A lysine, set on a helix beside a glutamate and an aspartate, marked one end of the binding site on the divalent-cation tolerance protein CutA from Nitrosomonadaceae. A helical minibinder of 65 residues was modelled against this site. Every effect on binding described here was predicted by computation, as was every structure, and none was measured.

Target sequence: MSHDPIGNSCPIVSPMDPVIIMTNFPDRVSALALAKELVDQRLAACVNVLSECSSVYRWKNEIEHADEVPVLIKTLSQNYLQVESLVKRMHPYELPEIIAVRVVEGFPGYMQWITDETMPLPDKT

Starting binder: DEEERNARKRRKLKQRVKAYREFVELFKEKYKNSDDEEDREIDRELTRELKEMIKKLIREIKELQ

The two are predicted to dock like this:
Amino acid sequence: MSHDPIGNSCPIVSPMDPVIIMTNFPDRVSALALAKELVDQRLAACVNVLSECSSVYRWKNEIEHADEVPVLIKTLSQNYLQVESLVKRMHPYELPEIIAVRVVEGFPGYMQWITDETMPLPDKT
Amino acid sequence: DEEERNARKRRKLKQRVKAYREFVELFKEKYKNSDDEEDREIDRELTRELKEMIKKLIREIKELQ
């Protein structure tokens, strides 16, 4: 029975932990194109392309308004850097929003499905 | 002023055109090499829609000149 006092009790995100990666695209067509590519590469199990939202933010000392399409990418933590790389490659913005949040709890069957769809496929031949 | 605002709009539109052309090339390569006809059809349709968006954006760029 080991006991880790202060400083060593902080949980580390496991590579197999499910995460939701969030980004915003300027239109639905490009968001759907990204979603298709992420699923095709098995970098995401599911990608939700949401209804348009209004974004308000400060950029280079000015308050800006933009209509954007939020994208939720369901995957494993270990895929974050590859997802980030693809999003950065295909995103028209200089500084695209790309953030990840951990899934704290979920239906176990659904969580397993995320794992199954984002692991490398066995060699078929 | 208005000219500066239009220049910023043109730059943003050009950046979108550049990004969407990358998607078009990616999807064209994929459906040329795919054995799955249903998947090929989806990629073909996304390619078509991206091309139409590019045409629309190019028209918008010209209208700001």

Each variant was made from, and compared with, the template, meaning the best design up to that point. All mutations were in the binder.

Variant 1 introduced Glu49→Met/Met53→Glu into the second helix of the starting design, where Glu49 had rested on target Val29 and Met53 on target Asp27. It ranked higher and became the template. Both positions kept their partners, while binder Lys12 and Arg16 gained contact with target Tyr93 and binder Phe23 left target Ala33 and Leu34. Methionine plausibly suited the nonpolar valine better, perhaps offsetting the new pairing of like charges at Asp27.

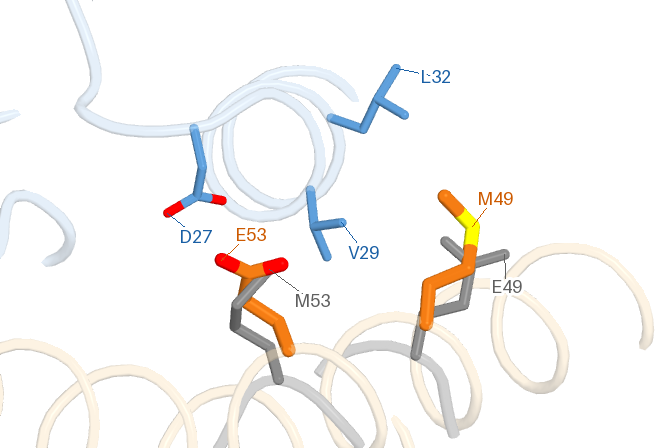
Glu49→Met/Met53→Glu near target Asp27, Val29 and Leu32, with old side chains in gray, new ones in orange and target residues in blue. These views use one predicted model apiece and draw its polar contacts as dashes; the text follows the consensus of the predictions, so the two can differ.

In variant 2, Arg16→Trp/Tyr20→Phe replaced an arginine salt-bridged to target Asp27 and a tyrosine hydrogen-bonded to target Asp27 and Ser30. The design underperformed badly in silico. Trp16 spread over target Phe25, Pro26 and His91 to Tyr93, and Phe20 met target Ser30 and Met90. The added packing apparently could not repay the loss of both polar partners of Asp27.

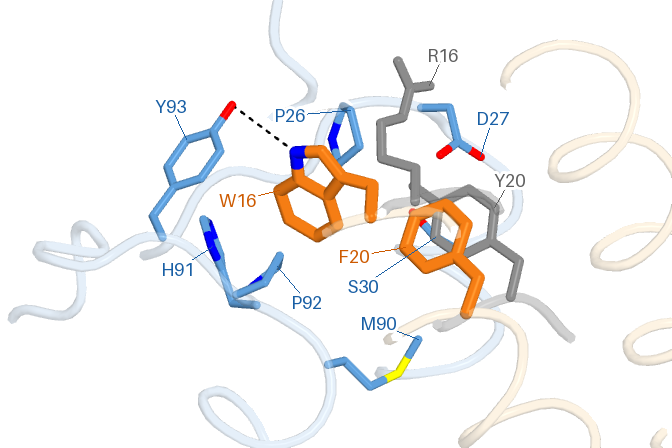
Arg16→Trp/Tyr20→Phe with target Asp27, Ser30, Met90, Pro92 and Tyr93.

Variant 3 carried Leu46→Tyr/Glu53→Arg, at positions lying against target Leu32 and Lys36 and against Asp27, respectively. It ranked far lower. Arg53 formed a salt bridge with Asp27 and Tyr46 reached target Ala33, but the first helix lost contact with target Tyr93. The larger side chains may have shifted the binder.

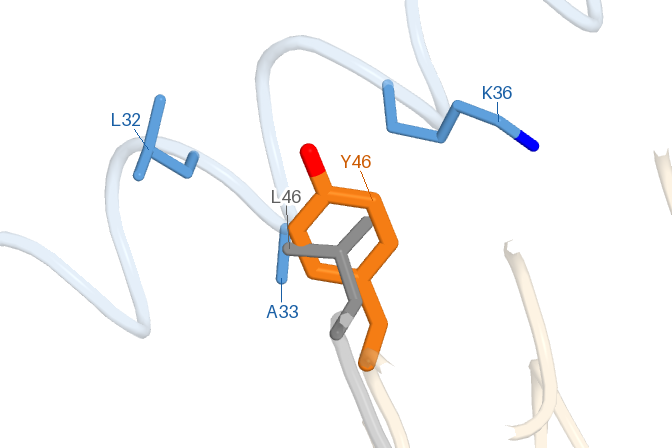
Leu46→Tyr beside target Leu32, Ala33 and Lys36.

Arg8→Lys/Arg44→Glu, variant 4, altered one arginine close to the like charge of target Lys60 and another with no steady partner on the target. The pair was expected to hurt. Lys8 only grazed target Glu64, Glu44 stayed out of the interface, and packing on target Tyr93 disappeared. Which mutation was responsible remained unclear.

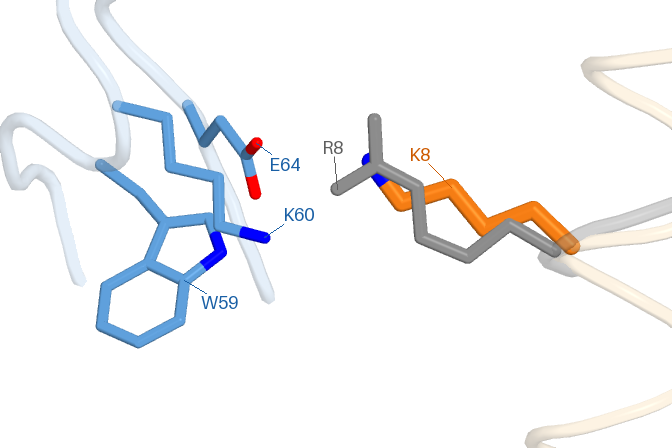
Arg8→Lys near target Trp59, Lys60 and Glu64.

Variant 5 was Arg16→Leu/Phe27→Val. Besides pairing with target Asp27, Arg16 had lain along target Pro26, Pro92 and Tyr93, while Phe27 had covered target Ala33 and Lys36. The variant ranked far below the template. No reliable binding pose emerged, possibly because the shorter side chains gave up a salt bridge and nonpolar packing together.

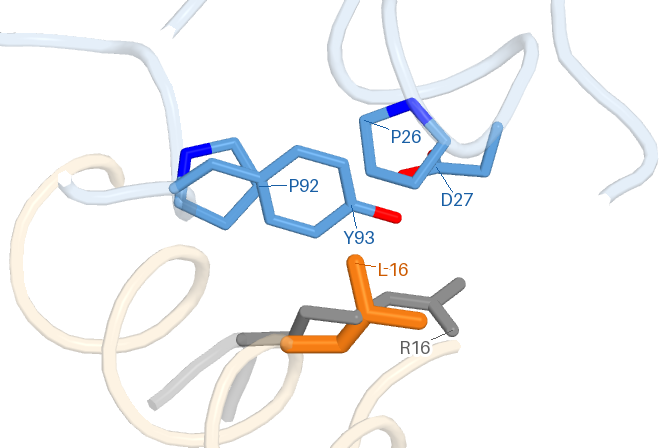
The site of Arg16→Leu, with target Pro26, Asp27, Pro92 and Tyr93.

Phe27→Ile/Met49→Ile, in variant 6, exchanged the ring on target Ala33 and Lys36 and the methionine on target Val29. This was expected to hurt considerably. The binder could not be placed with confidence. Isoleucine is nonpolar too, but it branches near the backbone and may have fitted one or both helical positions poorly.

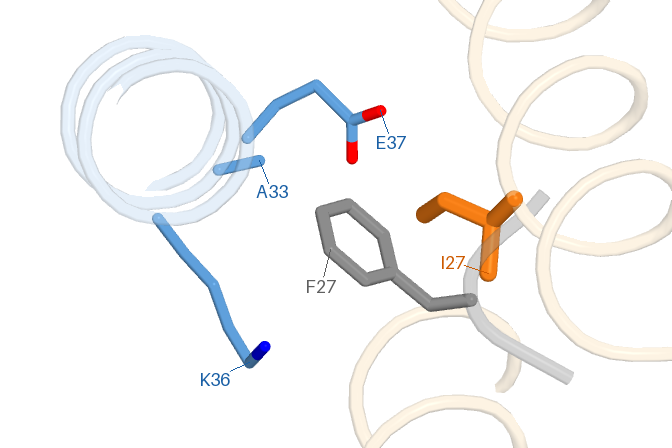
The site of Phe27→Ile, with target Ala33, Lys36 and Glu37.

Variant 7 combined Leu46→Phe/Met49→Ser, where the leucine had touched target Leu32 and Lys36 and the methionine target Val29. It underperformed by a wide margin in silico. Those contacts persisted and Phe46 added target Ala33, although binder Arg16 left target Tyr93. Serine probably covered the valine poorly, and the ring may also have been too bulky.

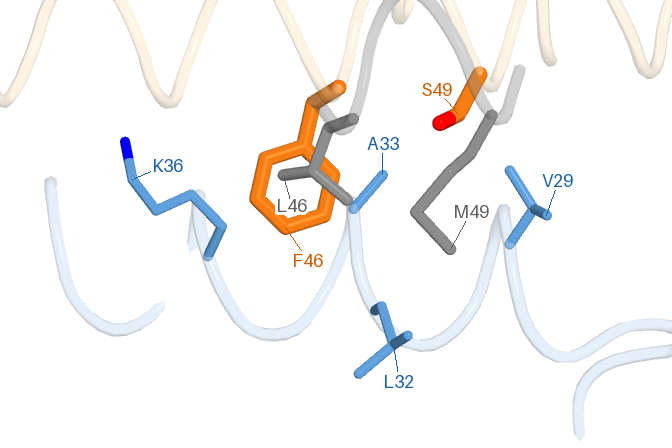
Leu46→Phe/Met49→Ser against target Val29, Leu32, Ala33 and Lys36.

In variant 8, Ile42→Val/Met49→Tyr changed residues resting on target Lys36 and Val29, respectively. The result ranked much lower. Each new side chain kept its partner, but the binder lost its packing on target Tyr93 and Leu32. Redistributing bulk along the second helix may have altered how the binder sat.

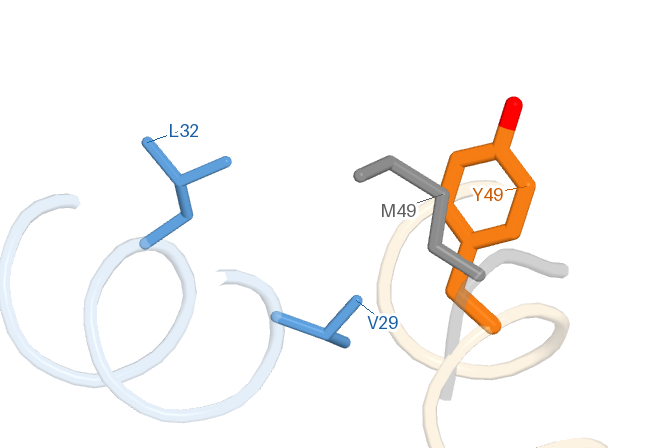
Met49→Tyr beside target Val29 and Leu32.

Variant 9, Arg8→Trp/Met49→Val, replaced the arginine near target Lys60 and the methionine on target Val29. These mutations were expected to hurt greatly. With no dependable pose, contacts could not explain the result, although valine has less reach than methionine and is less suited to helices.

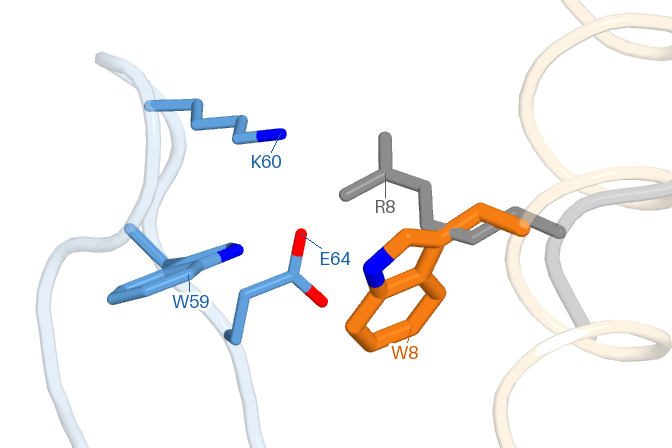
The site of Arg8→Trp, with target Trp59, Lys60 and Glu64.

Phe27→Ala/Glu53→His made up variant 10, affecting the ring against target Ala33 and Lys36 and the acid beside target Asp27. It ranked far lower. His53 hydrogen-bonded to Asp27, but Ala27 made no lasting contact and packing on target Tyr93 was lost. The missing ring probably cost more than the hydrogen bond returned.

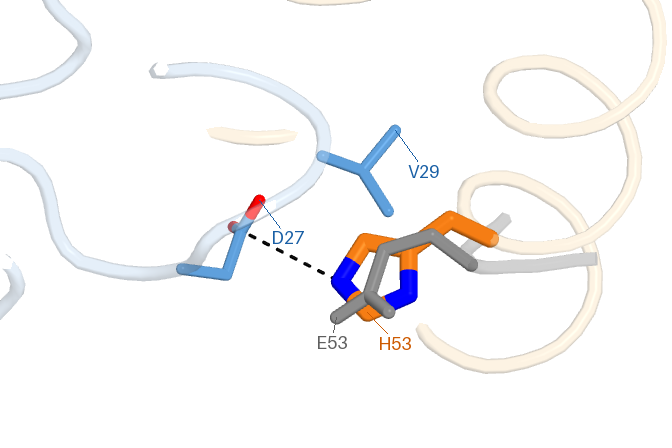
Glu53→His near target Asp27 and Val29.

Variant 11 carried Lys30→His/Glu53→Phe. Lys30 had formed salt bridges with target Glu37 and Asp40, and Glu53 had adjoined target Asp27. In silico, the variant underperformed severely. His30 still touched Asp40 but made neither bridge, and Phe53 lay on Asp27. A mostly neutral histidine likely served the acidic pair poorly, even though binder Glu22 gained a bridge to target Arg89.

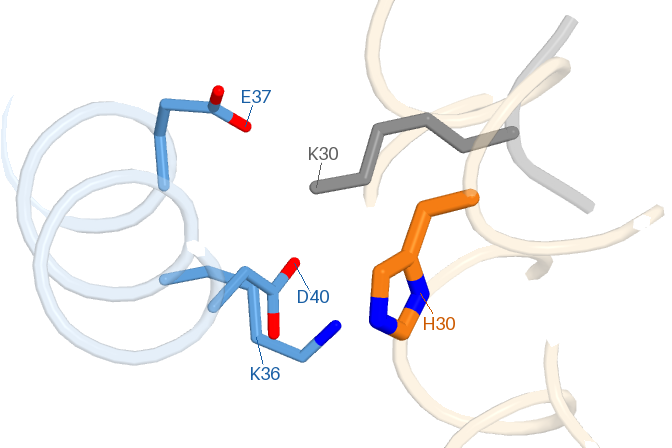
Lys30→His facing target Lys36, Glu37 and Asp40.

Arg16→Gln/Glu53→Asp, variant 12, changed two neighbours of target Asp27, its salt-bridge partner and the adjacent acid. The design fell far lower in rank. Its placement on the target was uncertain. Removing the positive charge while keeping a negative one may have left the repulsion at Asp27 uncompensated.

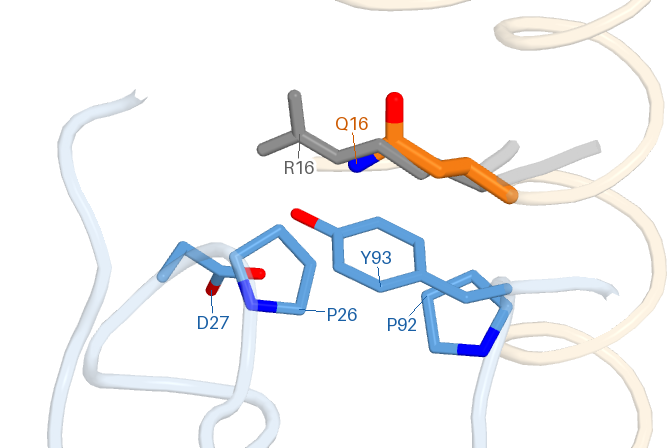
The site of Arg16→Gln, with target Pro26, Asp27, Pro92 and Tyr93.

In variant 13, Ala19→Trp/Phe23→Met replaced the alanine on target Pro92 and the phenylalanine on target Met90. The combination was expected to hurt substantially. Met23 stayed on Met90 and Trp19 reached target Ser30 and Met90 to Pro92, but binder Tyr20 lost its hydrogen bond to Ser30, and packing on target Tyr93 vanished. The indole may have crowded a closely fitting region.

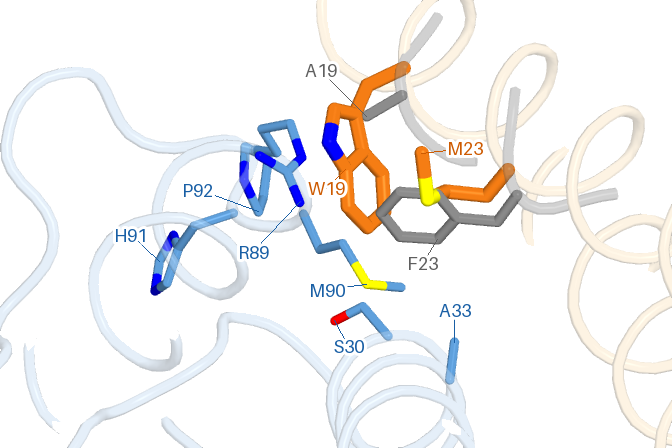
Ala19→Trp/Phe23→Met among target Ser30, Ala33, Met90, His91 and Pro92.

Variant 14 introduced Leu46→Ala/Leu50→Phe, where Leu46 had met target Leu32 and Lys36 and Leu50 target Val29. It ranked far beneath the template. Phe50 covered target Val29, Ser30 and Ala33, but Ala46 fell out of contact, and binder Phe27 and Asp39 both parted from Lys36. The shift in bulk seemed to loosen the whole cluster around that lysine.

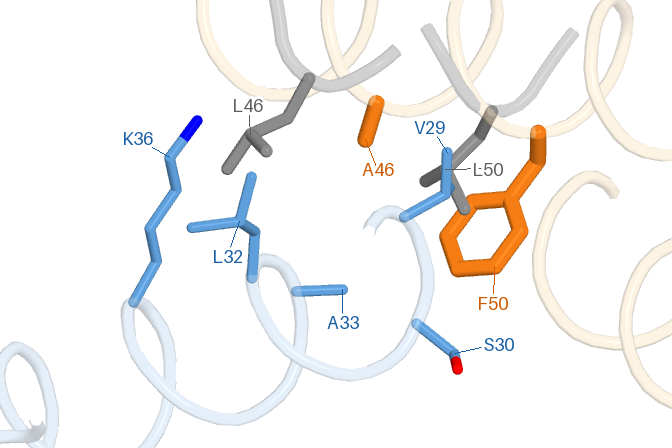
Leu46→Ala/Leu50→Phe along target Val29, Ser30, Leu32, Ala33 and Lys36.

Gln15→Leu/Leu46→Gln, in variant 15, altered a glutamine that brushed target Pro92 and Tyr93 and the leucine on target Leu32 and Lys36. It strongly underperformed in silico. No trustworthy pose was obtained. A polar amide at position 46 may have been ill suited to its nonpolar surroundings.

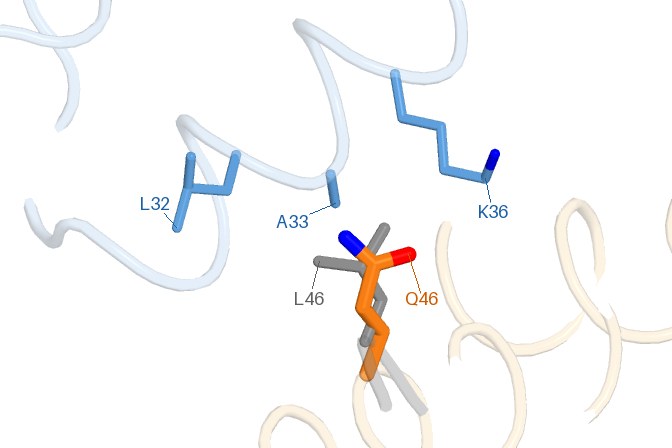
The site of Leu46→Gln, with target Leu32, Ala33 and Lys36.

Variant 16 was Phe23→Trp/Glu53→Asn, at positions touching target Met90 and Asp27, respectively. It ranked lower. Trp23 added target Phe25, Ser30 and Ala33 and a hydrogen bond to the Met90 backbone, while Asn53 hydrogen-bonded to Asp27. Binder Phe27 slipped off target Lys36, but otherwise the contacts offered little explanation.

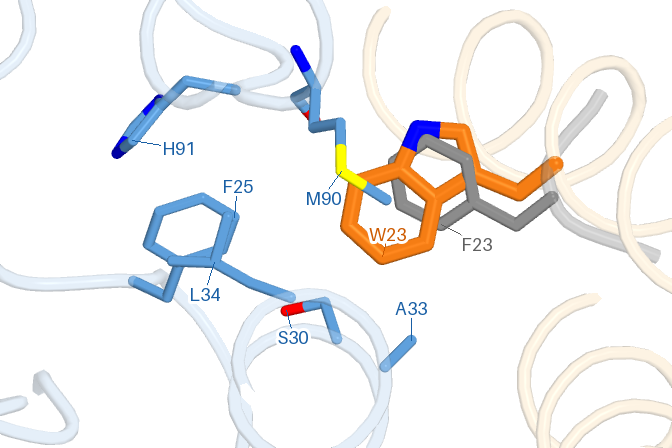
Phe23→Trp among target Phe25, Ser30, Ala33 and Met90.

In variant 17, Arg8→Lys/Asp43→Asn changed the arginine near target Lys60 and an aspartate that bridged to target Lys36 while lying close to target Asp40. This design outperformed the template in silico and replaced it. Lys8 formed a salt bridge with target Glu62, and Asn43 held Lys36 through a hydrogen bond. Both mutations plausibly eased repulsion between like charges. Neither was tested alone, and Lys8 had made no such bridge in variant 4, so its value seemed to depend on context.

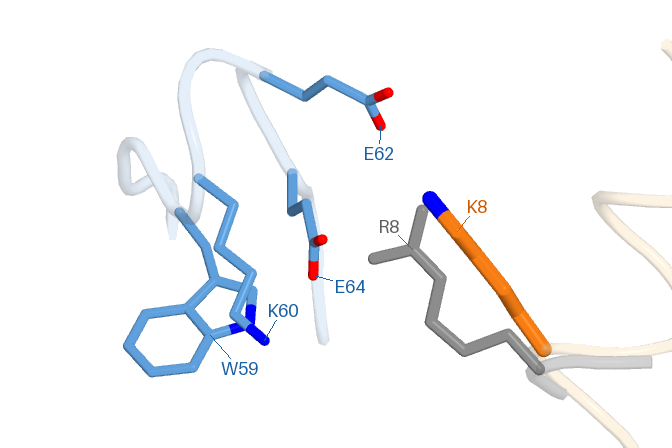
Arg8→Lys with target Trp59, Lys60, Glu62 and Glu64.

Variant 18 added Leu26→Trp/Phe27→Tyr to the new template, in which Leu26 skimmed target Glu37 and Phe27 lay on target Ala33 and Lys36. The change was expected to hurt greatly. Trp26 reached target Leu86 and Arg89 and Tyr27 moved to Glu37, while the bridge from binder Lys30 to target Asp40 and the packing on target Tyr93 were lost. The larger rings apparently drew the binder into a different pose.

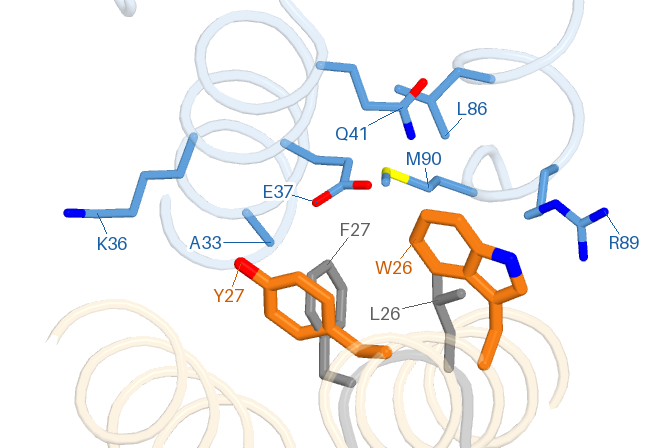
Leu26→Trp/Phe27→Tyr, with the old binder laid onto the new pose, near target Ala33, Lys36, Glu37, Leu86 and Arg89.

Asn43→Ser/Glu53→Arg, variant 19, replaced the amide bonded to target Lys36 and the acid beside target Asp27. It ranked much lower. Ser43 scarcely reached Lys36, probably being too short. Arg53 bridged to Asp27 and touched target Val29, but, as in variant 3, packing on target Tyr93 was lost.

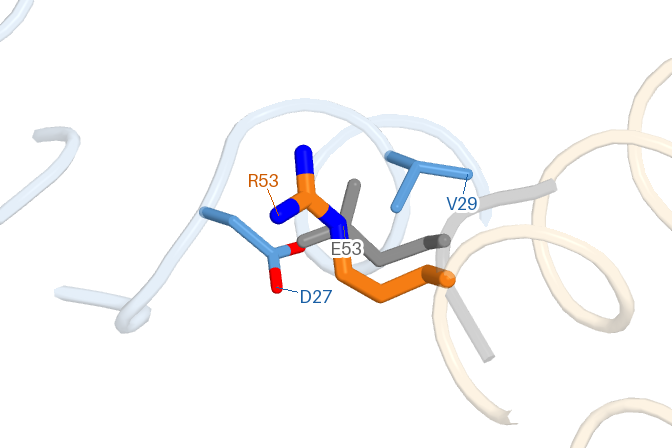
Glu53→Arg beside target Asp27 and Val29.

The best design overall was variant 17, carrying Arg8→Lys/Asp43→Asn/Glu49→Met/Met53→Glu. It ranked far higher than the starting binder, and its interface was predicted with confidence.

Final binder: DEEERNAKKRRKLKQRVKAYREFVELFKEKYKNSDDEEDREINRELTRMLKEEIKKLIREIKELQ

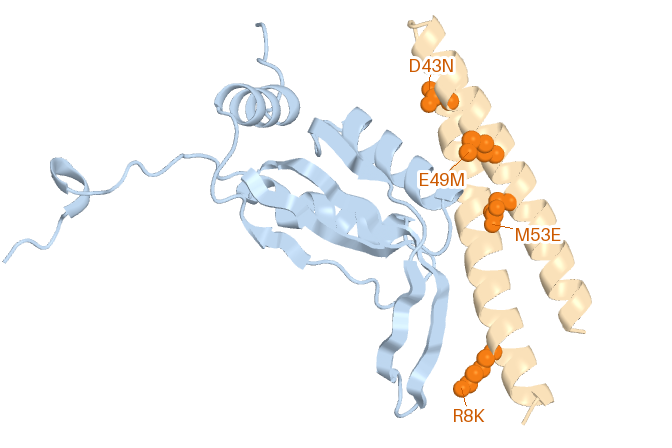
The final complex, with the target in pale blue, the binder in pale orange and side chains that differ from the start as orange spheres.

Because mutations came in pairs, preferences at single positions remained inferences. On the binder's first helix, the predictions favored Arg16 and Tyr20 as polar partners for target Asp27, a small Ala19 against target Pro92, and phenylalanines at 23 and 27 over target Met90, Ala33 and Lys36. Lysines at 8, 12 and 30 matched target Glu62, Glu64 and the Glu37 and Asp40 pair. On the second helix, they favored Met49 and Leu50 on target Val29, with Asp39, Ile42, a neutral Asn43 and a medium-sized, nonpolar Leu46 surrounding target Lys36.

The predictions disfavored designs that removed the charge at binder position 16 or 30, replaced Phe27, Leu46 or Met49, or added aromatic bulk to the interface. No variant replacing binder Glu53 ranked higher, despite its like charge with target Asp27. Extra contacts were a poor guide, since they often came at the expense of packing on target Tyr93 or around target Lys36.